The target is a SAV_6107 family HEPN domain-containing protein from Aestuariimicrobium, or possibly one domain of it. Its site is a largely helical surface of nonpolar patches and charged residues, which a 76-residue minibinder meets with two helices.

Target sequence: MSHELLSSTSARAVRVADHHRIDLARAQTLVVTADLTPDPATRYLAAHHALRELAALALRARTGRPPRGSSNAGLWRVVAHHAPELAEWAGYLSAIQPRHDAAARGELPIGDREADDLVRDAQTFLEAVGRLRLDPGGRR

Starting binder: MEILAIIFQILFKIYKALQDKIDELEEDGDGDEEEIEKYRKQLQELFPIAQELFEIYEEEREERERRRGRRRRRRR

Modelled complex:
């Protein structure tokens, strides 16, 4: 009986760790893709996409549910709620959301420096999300 | 550089597709453990390929940083 329970608990922990590792690997490919994007406006938008995907995997790490698409503004509030150690990140990314939206509509010029700064933000956020303590969905 | 970016975009899609299949099978509750292991093995086989591509990317990134350093320190 105890061996079965321990084995079942270990299997769940392995699945959670595997999902998180895959999520991080997937997010890394997005960050690399953004860094390699030659057009600065496109690079900025790609970096923001990577940041959004990182937020989604942070939510999965804390809620145990697969990430879902939602509005960007709502996403940052939900991240701050479920991952309070990322609250400063959530506030920063929420504050830049209108600039991202205008750039996505082609209404703002984005230079190389600003695009590279957001790529660097994505690289740093990847590290922060990678250090999150995992919650295997034991919360009710 | 543009080709490398496309390759990493494809890697992202492959990771996502494999992850989604595993998630579906685990959500069903009676997911075939053998089928889940098949997809996990495919992910494991991808890691060394992705690592090799990441090394190529790192070399190009380091060269780009060297060129930026030279521009900031122009002597002539």
């Amino acid at each position: 009986m105890s061996h079965e329970l321990l084995s079942s608990t270990s299997a769940r922990a392995v699945r959670v760790a595997d999902h998180h590792r895959i999520d991080l690997a997937r997010a890394q490919t997005l960050v690399v893709t953004a860094d390699l994007t030659p057009d600065p406006a496109t690079r900025y938008l790609a970096a923001h996409h990577a940041l959004r995907e990182l937020a989604a995997l942070a939510l999965r790490a804390r809620t145990g549910r697969p990430p879902r698409g939602s509005s960007n503004a709502g996403l940052w509030r939900v991240v701050a709620h479920h991952a309070p150690e990322l609250a400063e990140w959530a506030g920063y990314l929420s504050a830049i959301q209108p600039r991202h939206d205008a750039a996505a509509r082609g209404e703002l010029p984005i230079g190389d420096r600003e695009a590279d700064d957001l790529v660097r933000d994505a690289q740093t956020f990847l590290e922060a999300v990678g250090r999150l303590r995992l919650d295997p969905g034991g919360r009710r | 550089m543009e080709i490398l970016a496309i390759i990493f975009q494809i890697l992202f899609k492959i990771y996502k597709a494999l992850q989604d299949k595993i998630d579906e099978l685990e959500e069903d509750g009676d997911g075939d453990e053998e089928e889940i292991e098949k997809y996990r093995k495919q992910l494991q086989e991808l890691f060394p390929i992705a690592q090799e591509l990441f090394e190529i990317y790192e070399e190009e990134r380091e060269e780009r940083e060297r060129r930026r350093g030279r521009r900031r320190r122009r002597r002539r």

All structures and binding effects here are model predictions, not experimental findings. Each variant is built on and compared with the best design so far, and its mutations carry forward only where stated. Residues belong to the binder unless labelled as the target's.

Q: F8, on the first helix, rests against target T29 and V32. Does F8G push predicted affinity up or down?

A: Down, sharply. No reliable pose emerges, probably because glycine removes the nonpolar ring and favours helix formation poorly.

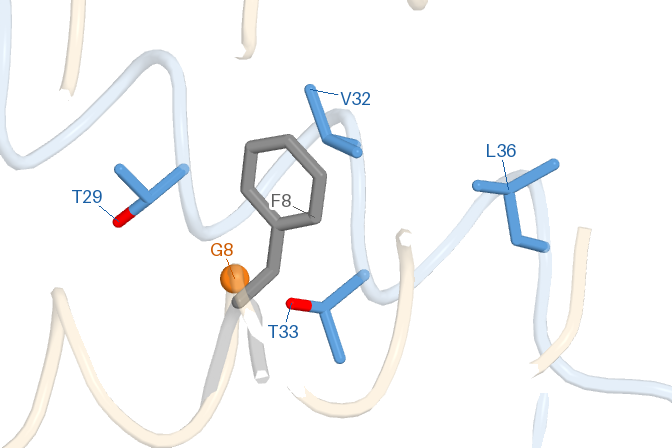
F8G near target T29, V32, T33 and L36, with the old side chain gray, the new orange and target residues blue. Only one of the repeated predictions is pictured each time, with dashes for its possible hydrogen bonds; only those that persist from model to model count as bonds in the text.

Q: R64, on the second helix, forms a salt bridge with target D35. What's the verdict on R64T?

A: Unfavourable, with much weaker predicted binding. The binder cannot be placed confidently. Short, neutral threonine cannot replace the charge pair, which likely explains the loss.

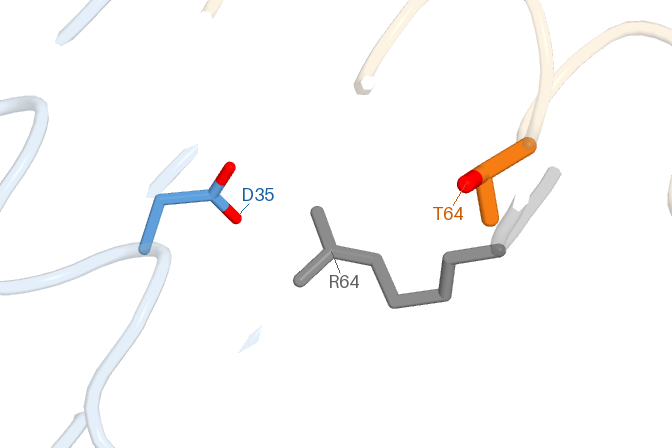
R64T beside target D35.

Q: How would you rate F8T, which puts a small polar group in place of the ring against target T29 and V32?

A: Very harmful, most likely. T8 keeps only target T29, the pose shifts, and L4 and Y57 lose target L36. Bulk here seems to help seat the binder.

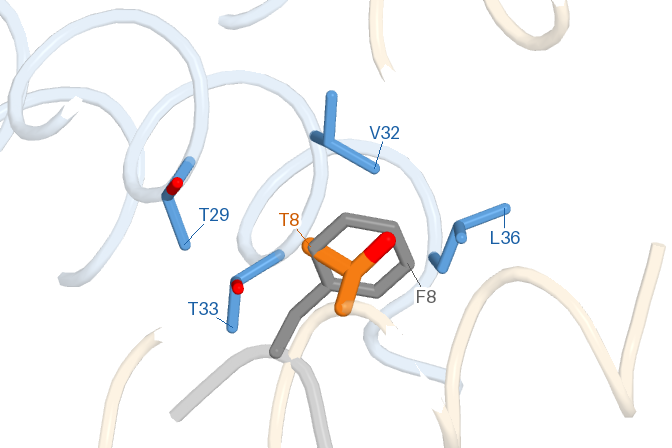
F8T with target T29, V32, T33 and L36.

Q: Y57 lies against target V32, D35 and L36 and hydrogen-bonds to that aspartate. R61 grazes target D35, and R68 pairs with target D116. How does binding shift, if at all, with Y57I+R61K+R68G?

A: It shifts far downward in the prediction, leaving no dependable pose. Losing the hydrogen bond or the salt bridge could contribute, but neither is isolated.

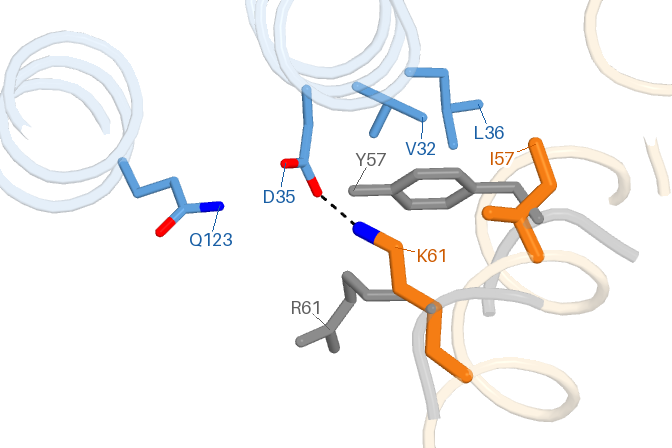
Y57I and R61K near target V32, D35, L36 and Q123.

Q: E26 touches target R15, E27 has no steady partner, and L43 meets target I22. Would E26Q+E27K+L43I compromise the hold?

A: Yes, severely, the model predicts. Q26 only brushes target R15, I43 retains target I22, and Y15 loses target R26 and T29. Removing acids near an arginine-rich surface may share the blame.

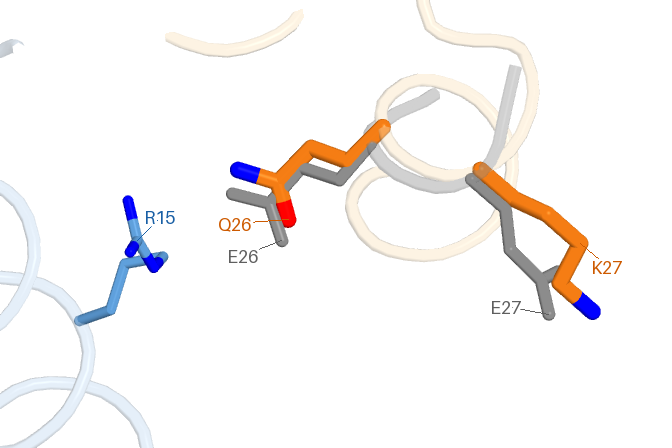
E26Q and E27K near target R15, with the old binder laid onto the new pose.

Q: Y15, on the first helix, sits against target A25, R26 and T29. Does Y15F move affinity up or down?

A: Up, by a large predicted margin. F15 keeps those partners and adds target I22, while F54 gains target A25 and T29. Without a hydroxyl to bury, the ring probably settles better into this patch. Y15F carries forward in the new best design so far.

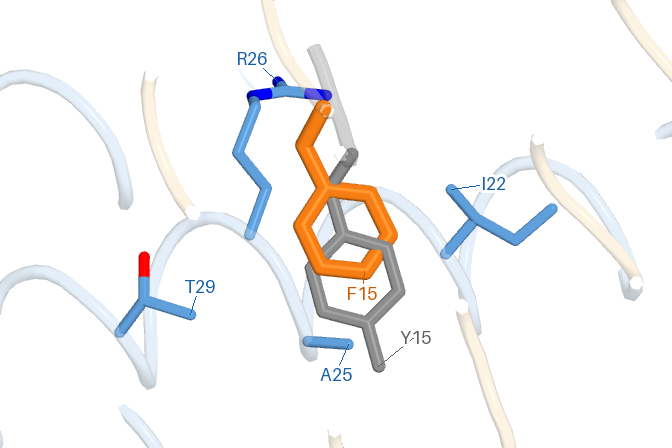
Y15F among target I22, A25, R26 and T29.

Q: A5 touches target L36, Y57 covers target V32, D35 and L36, and R61 skims target D35 and Q123. What's the verdict on A5V+Y57H+R61S?

A: Strongly unfavourable in the model, with no convincing pose. Histidine may not reproduce tyrosine's reach and packing, though any of the mutations could be responsible.

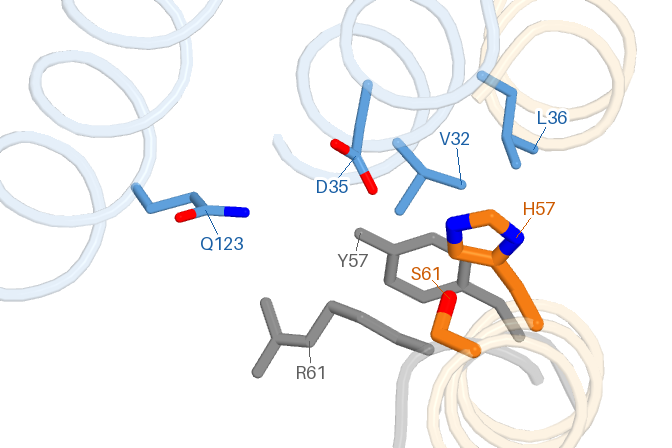
Y57H and R61S near target V32, D35, L36 and Q123, overlaid on the earlier pose.

Q: On the second helix, L43 contacts target I22, F47 target R21 and A25, and F54 target A25, Q28, T29 and V32. How would you rate L43K+F47L+F54V?

A: Most likely very harmful. The binder docks differently: K43 pairs with target D35, L47 moves to target T29, V32 and T33, and V54 meets target R26. Shrinking both rings while adding a charge plausibly undoes the original fit.

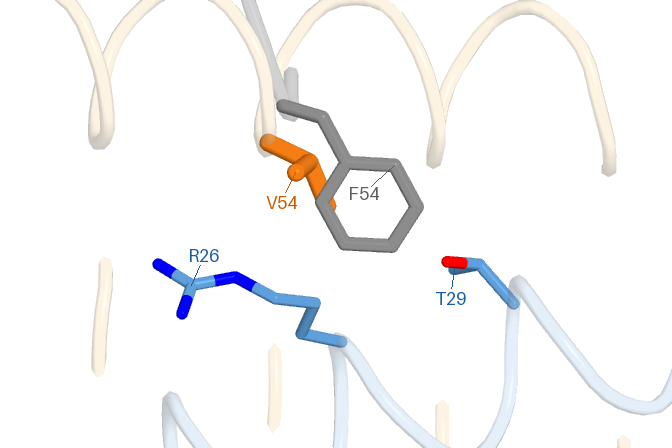
F54V with target R26 and T29, the old binder laid onto the new pose.

Q: L4 leans on target L36, L43 on target I22, and R61 lightly on target D35 and Q123. How does binding shift with L4E+L43I+R61V?

A: Steeply downward, as modelled. The pose changes, and none of the new residues finds a steady partner. Glutamate is a poor match for leucine, but its share is unknown.

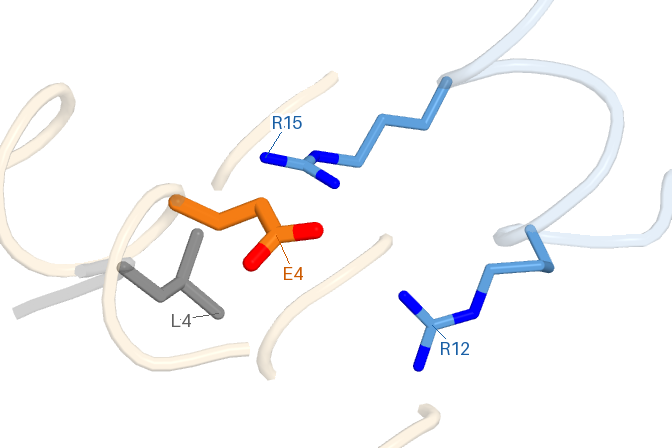
L4E with target R12 and R15, the old binder laid onto the new pose.

Q: F8 covers target T29 and V32, L43 meets target I22, and R61 borders target D35 and Q123. Would F8V+L43K+R61D compromise the hold?

A: Yes, a large loss is predicted, and the pose is uncertain. This fits a need for bulk at position 8, although D61 might also repel target D35.

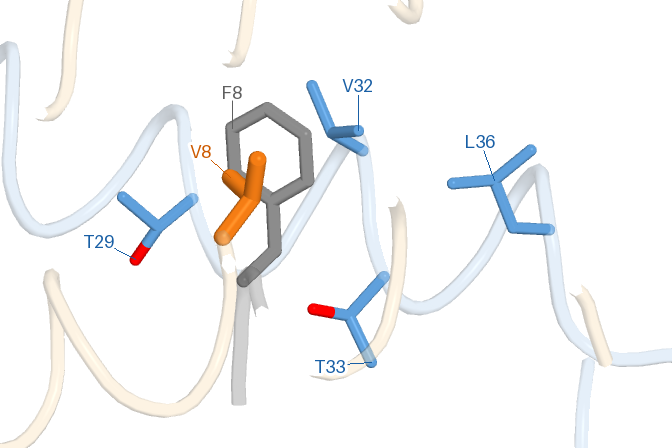
F8V near target T29, V32, T33 and L36, overlaid on the earlier pose.

Q: R61 makes only glancing contact with target D35 and Q123. Does R61T push affinity up or down?

A: Far down in the prediction, with no trustworthy pose. Such light contacts don't explain this, and R61's charge or helix-favouring character may matter. The result also clouds the earlier variants that changed R61.

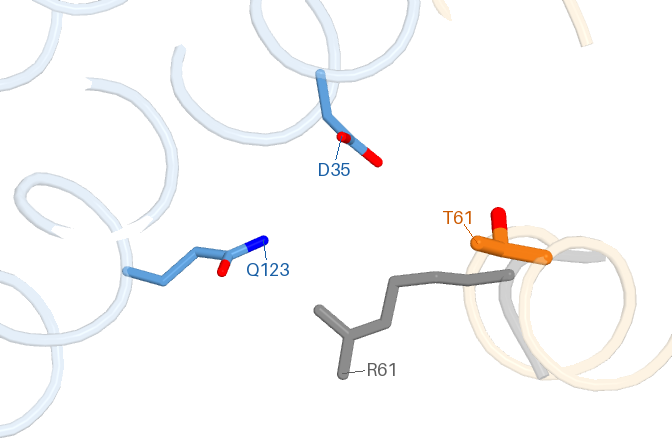
R61T near target D35 and Q123, overlaid on the earlier pose.

Q: A5 touches target L36, F12 lies on target R26 and L30, and Q44 brushes target D18, R21 and I22. What's the verdict on A5R+F12Y+Q44F?

A: Favourable: predicted binding improves. Keeping the contacts at positions 5 and 12, R5 adds target T37 and Y12 adds target H49, while F44 settles against target D18 and I22. Larger side chains probably broaden the interface, though none earns individual credit. All three carry forward in the new best design so far.

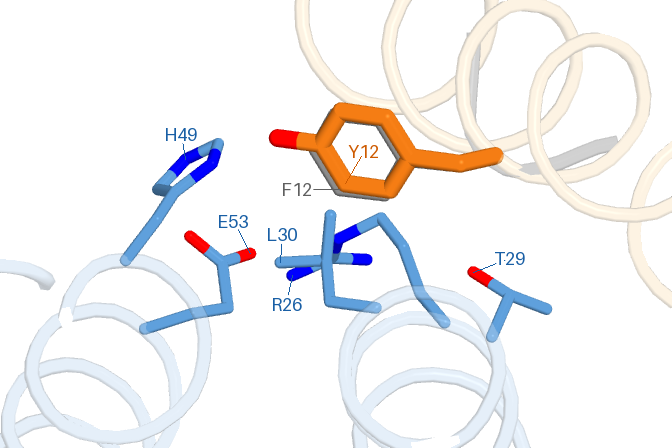
F12Y among target R26, T29, L30, H49 and E53.

Q: L11, on the first helix, now rests on target T29. How would you rate L11S?

A: Very harmful, in all likelihood. Serine scarcely reaches target T29, Y12 loses target H49, and F54 loses target A25. Leucine may brace the neighbouring rings as well as cover the threonine.

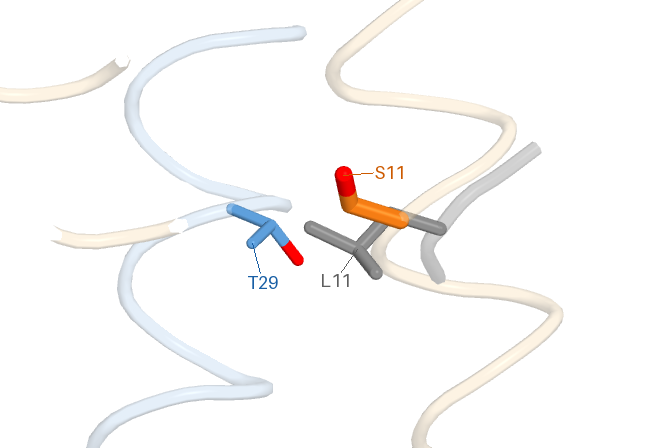
L11S beside target T29.

Q: Y12 contacts target R26, L30 and H49, F44 target D18 and I22, and R61 faintly target D35 and Q123. How does binding shift with Y12F+F44D+R61M?

A: Predicted binding falls greatly, and no firm pose remains. Earlier designs accommodate F12, so likelier causes are losing R61 or placing an acid beside target D18.

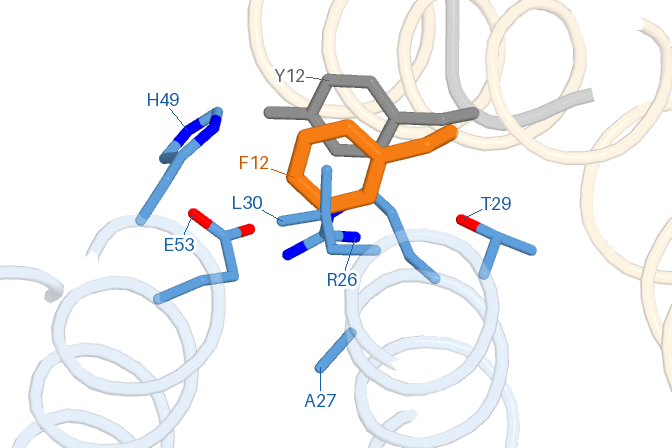
Y12F near target R26, L30, H49 and E53, overlaid on the earlier pose.

Q: R40 touches target H19 near the like-charged target R15. F47 covers target R21, I22 and A25, and F54 target A25, Q28, T29 and V32. Would R40F+F47E+F54V compromise the hold?

A: Unlikely; the predicted hold stays about the same. F40 lies against target R15, D18 and H19, E47 forms a salt bridge with target R21, and V54 keeps only target Q28. Relieved repulsion and the new charge pair may offset lost packing.

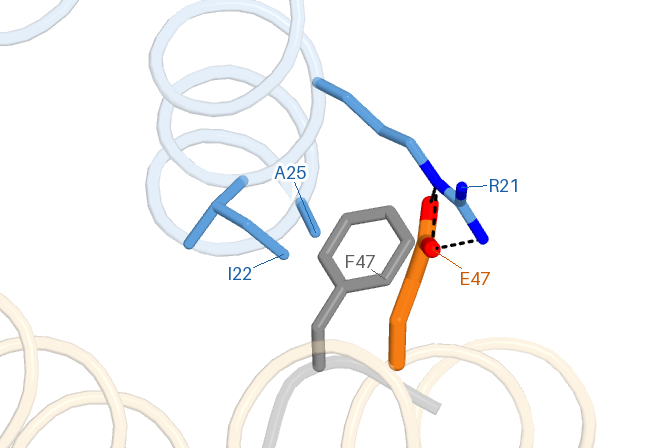
F47E with target R21, I22 and A25.

Q: L4 sits against target L36. Does L4M push affinity up or down?

A: Neither direction, the model suggests. Methionine keeps the contact, presumably because it is similarly sized and nonpolar.

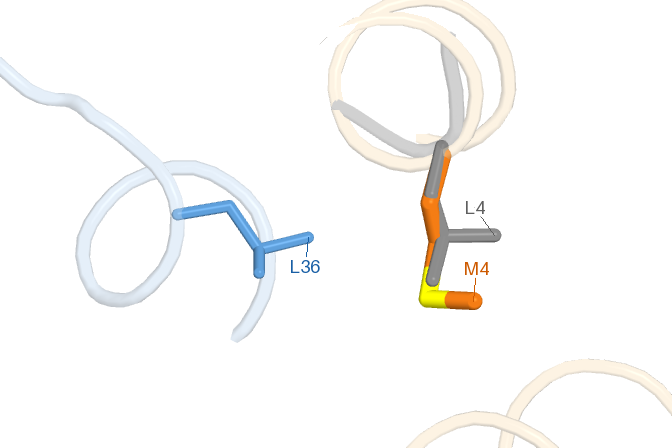
L4M beside target L36.

Q: Y12 meets target R26, L30 and H49, E26 now lacks a steady partner, and R61 grazes target D35 and Q123. What's the verdict on Y12H+E26P+R61I?

A: Unfavourable, with weaker predicted binding. H12 loses target H49, I61 only brushes target D35, and F44 loses target D18 and I22. A backbone hydrogen bond from P26 to target R15 apparently cannot offset the reduced packing.

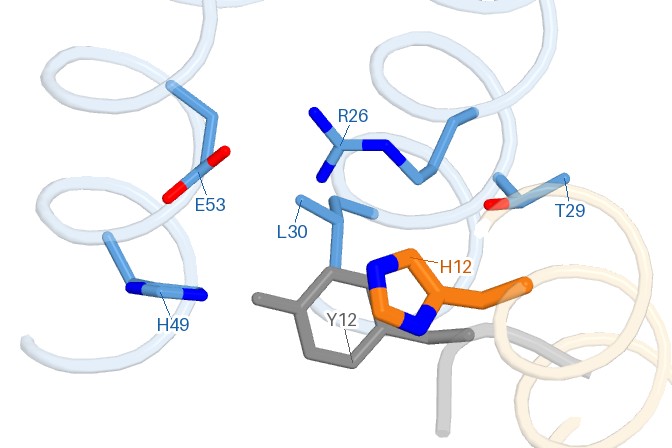
Y12H among target R26, T29, L30, H49 and E53.

Q: D23 pairs with target R60, F54 spans target A25, Q28, T29 and V32, and R61 skims target D35 and Q123. How would you rate D23E+F54I+R61S?

A: Harmful, most likely. E23 preserves the salt bridge, but I54 retains only target Q28, and S61 just grazes target D35. Reduced packing or the missing arginine could be responsible.

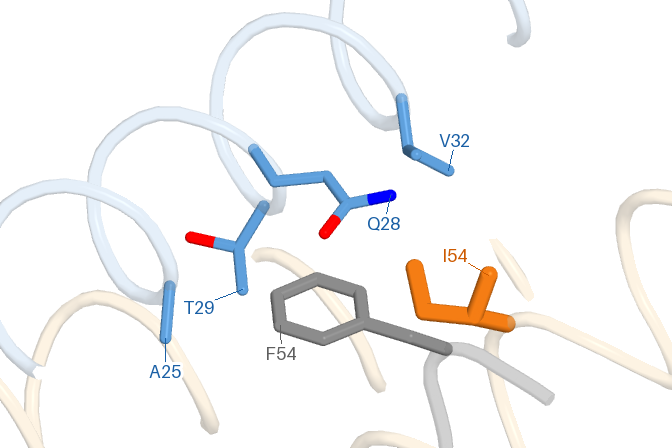
F54I with target A25, Q28, T29 and V32.

Q: E26 has no lasting target contact. How does binding shift, if at all, with E26D?

A: It doesn't shift appreciably in the prediction. D26 also lacks a steady partner, so shortening the acid probably changes little.

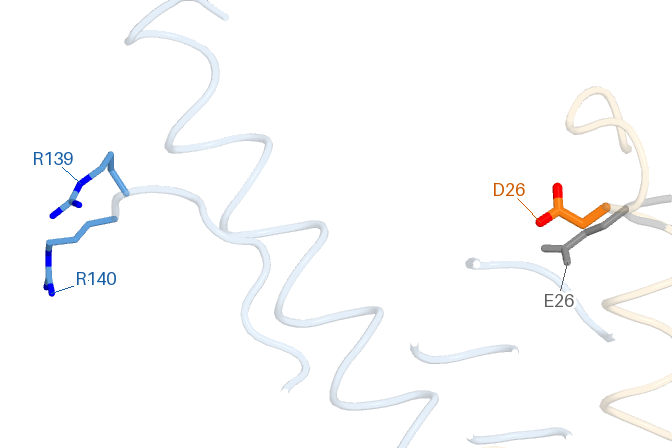
E26D with target R139 and R140.

The best design overall carries A5R+F12Y+Y15F+Q44F. It has a confidently modelled interface and is predicted to bind far better than the starting binder.

Final sequence: MEILRIIFQILYKIFKALQDKIDELEEDGDGDEEEIEKYRKQLFELFPIAQELFEIYEEEREERERRRGRRRRRRR

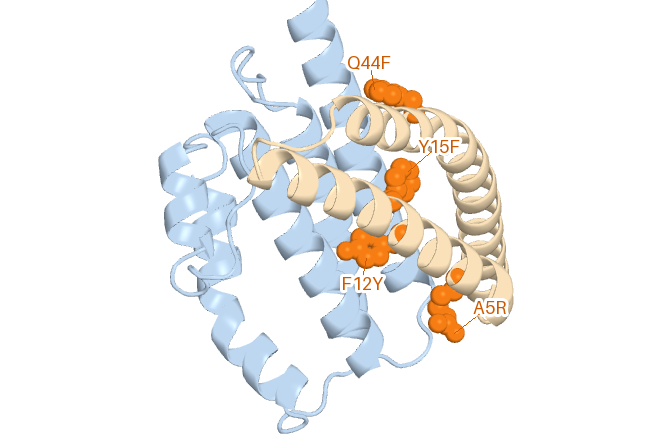
The final complex, with the target pale blue, the binder pale orange and side chains changed from the start as orange spheres.

The predictions favour large nonpolar side chains along the target helix running from I22 to L36. The clearest preferences are F8 over target T29 and V32, L11 against target T29, and phenylalanine rather than tyrosine at position 15. Leucine or methionine suits position 4. R5, Y12 and F44 extend the interface, with support as a group.

On the second helix, the models favour keeping R64 paired with target D35 and R61 nearby. L43 and Y57 look worth retaining, though neither is changed alone. F47 and F54 pack broadly but appear replaceable alongside R40F. An acid at position 23 complements target R60, and either acid serves at position 26.

The predictions argue against small residues at positions 8 and 11, against removing either arginine near target D35 and, more tentatively, against charges facing target I22 from position 43 or target L36 from position 4.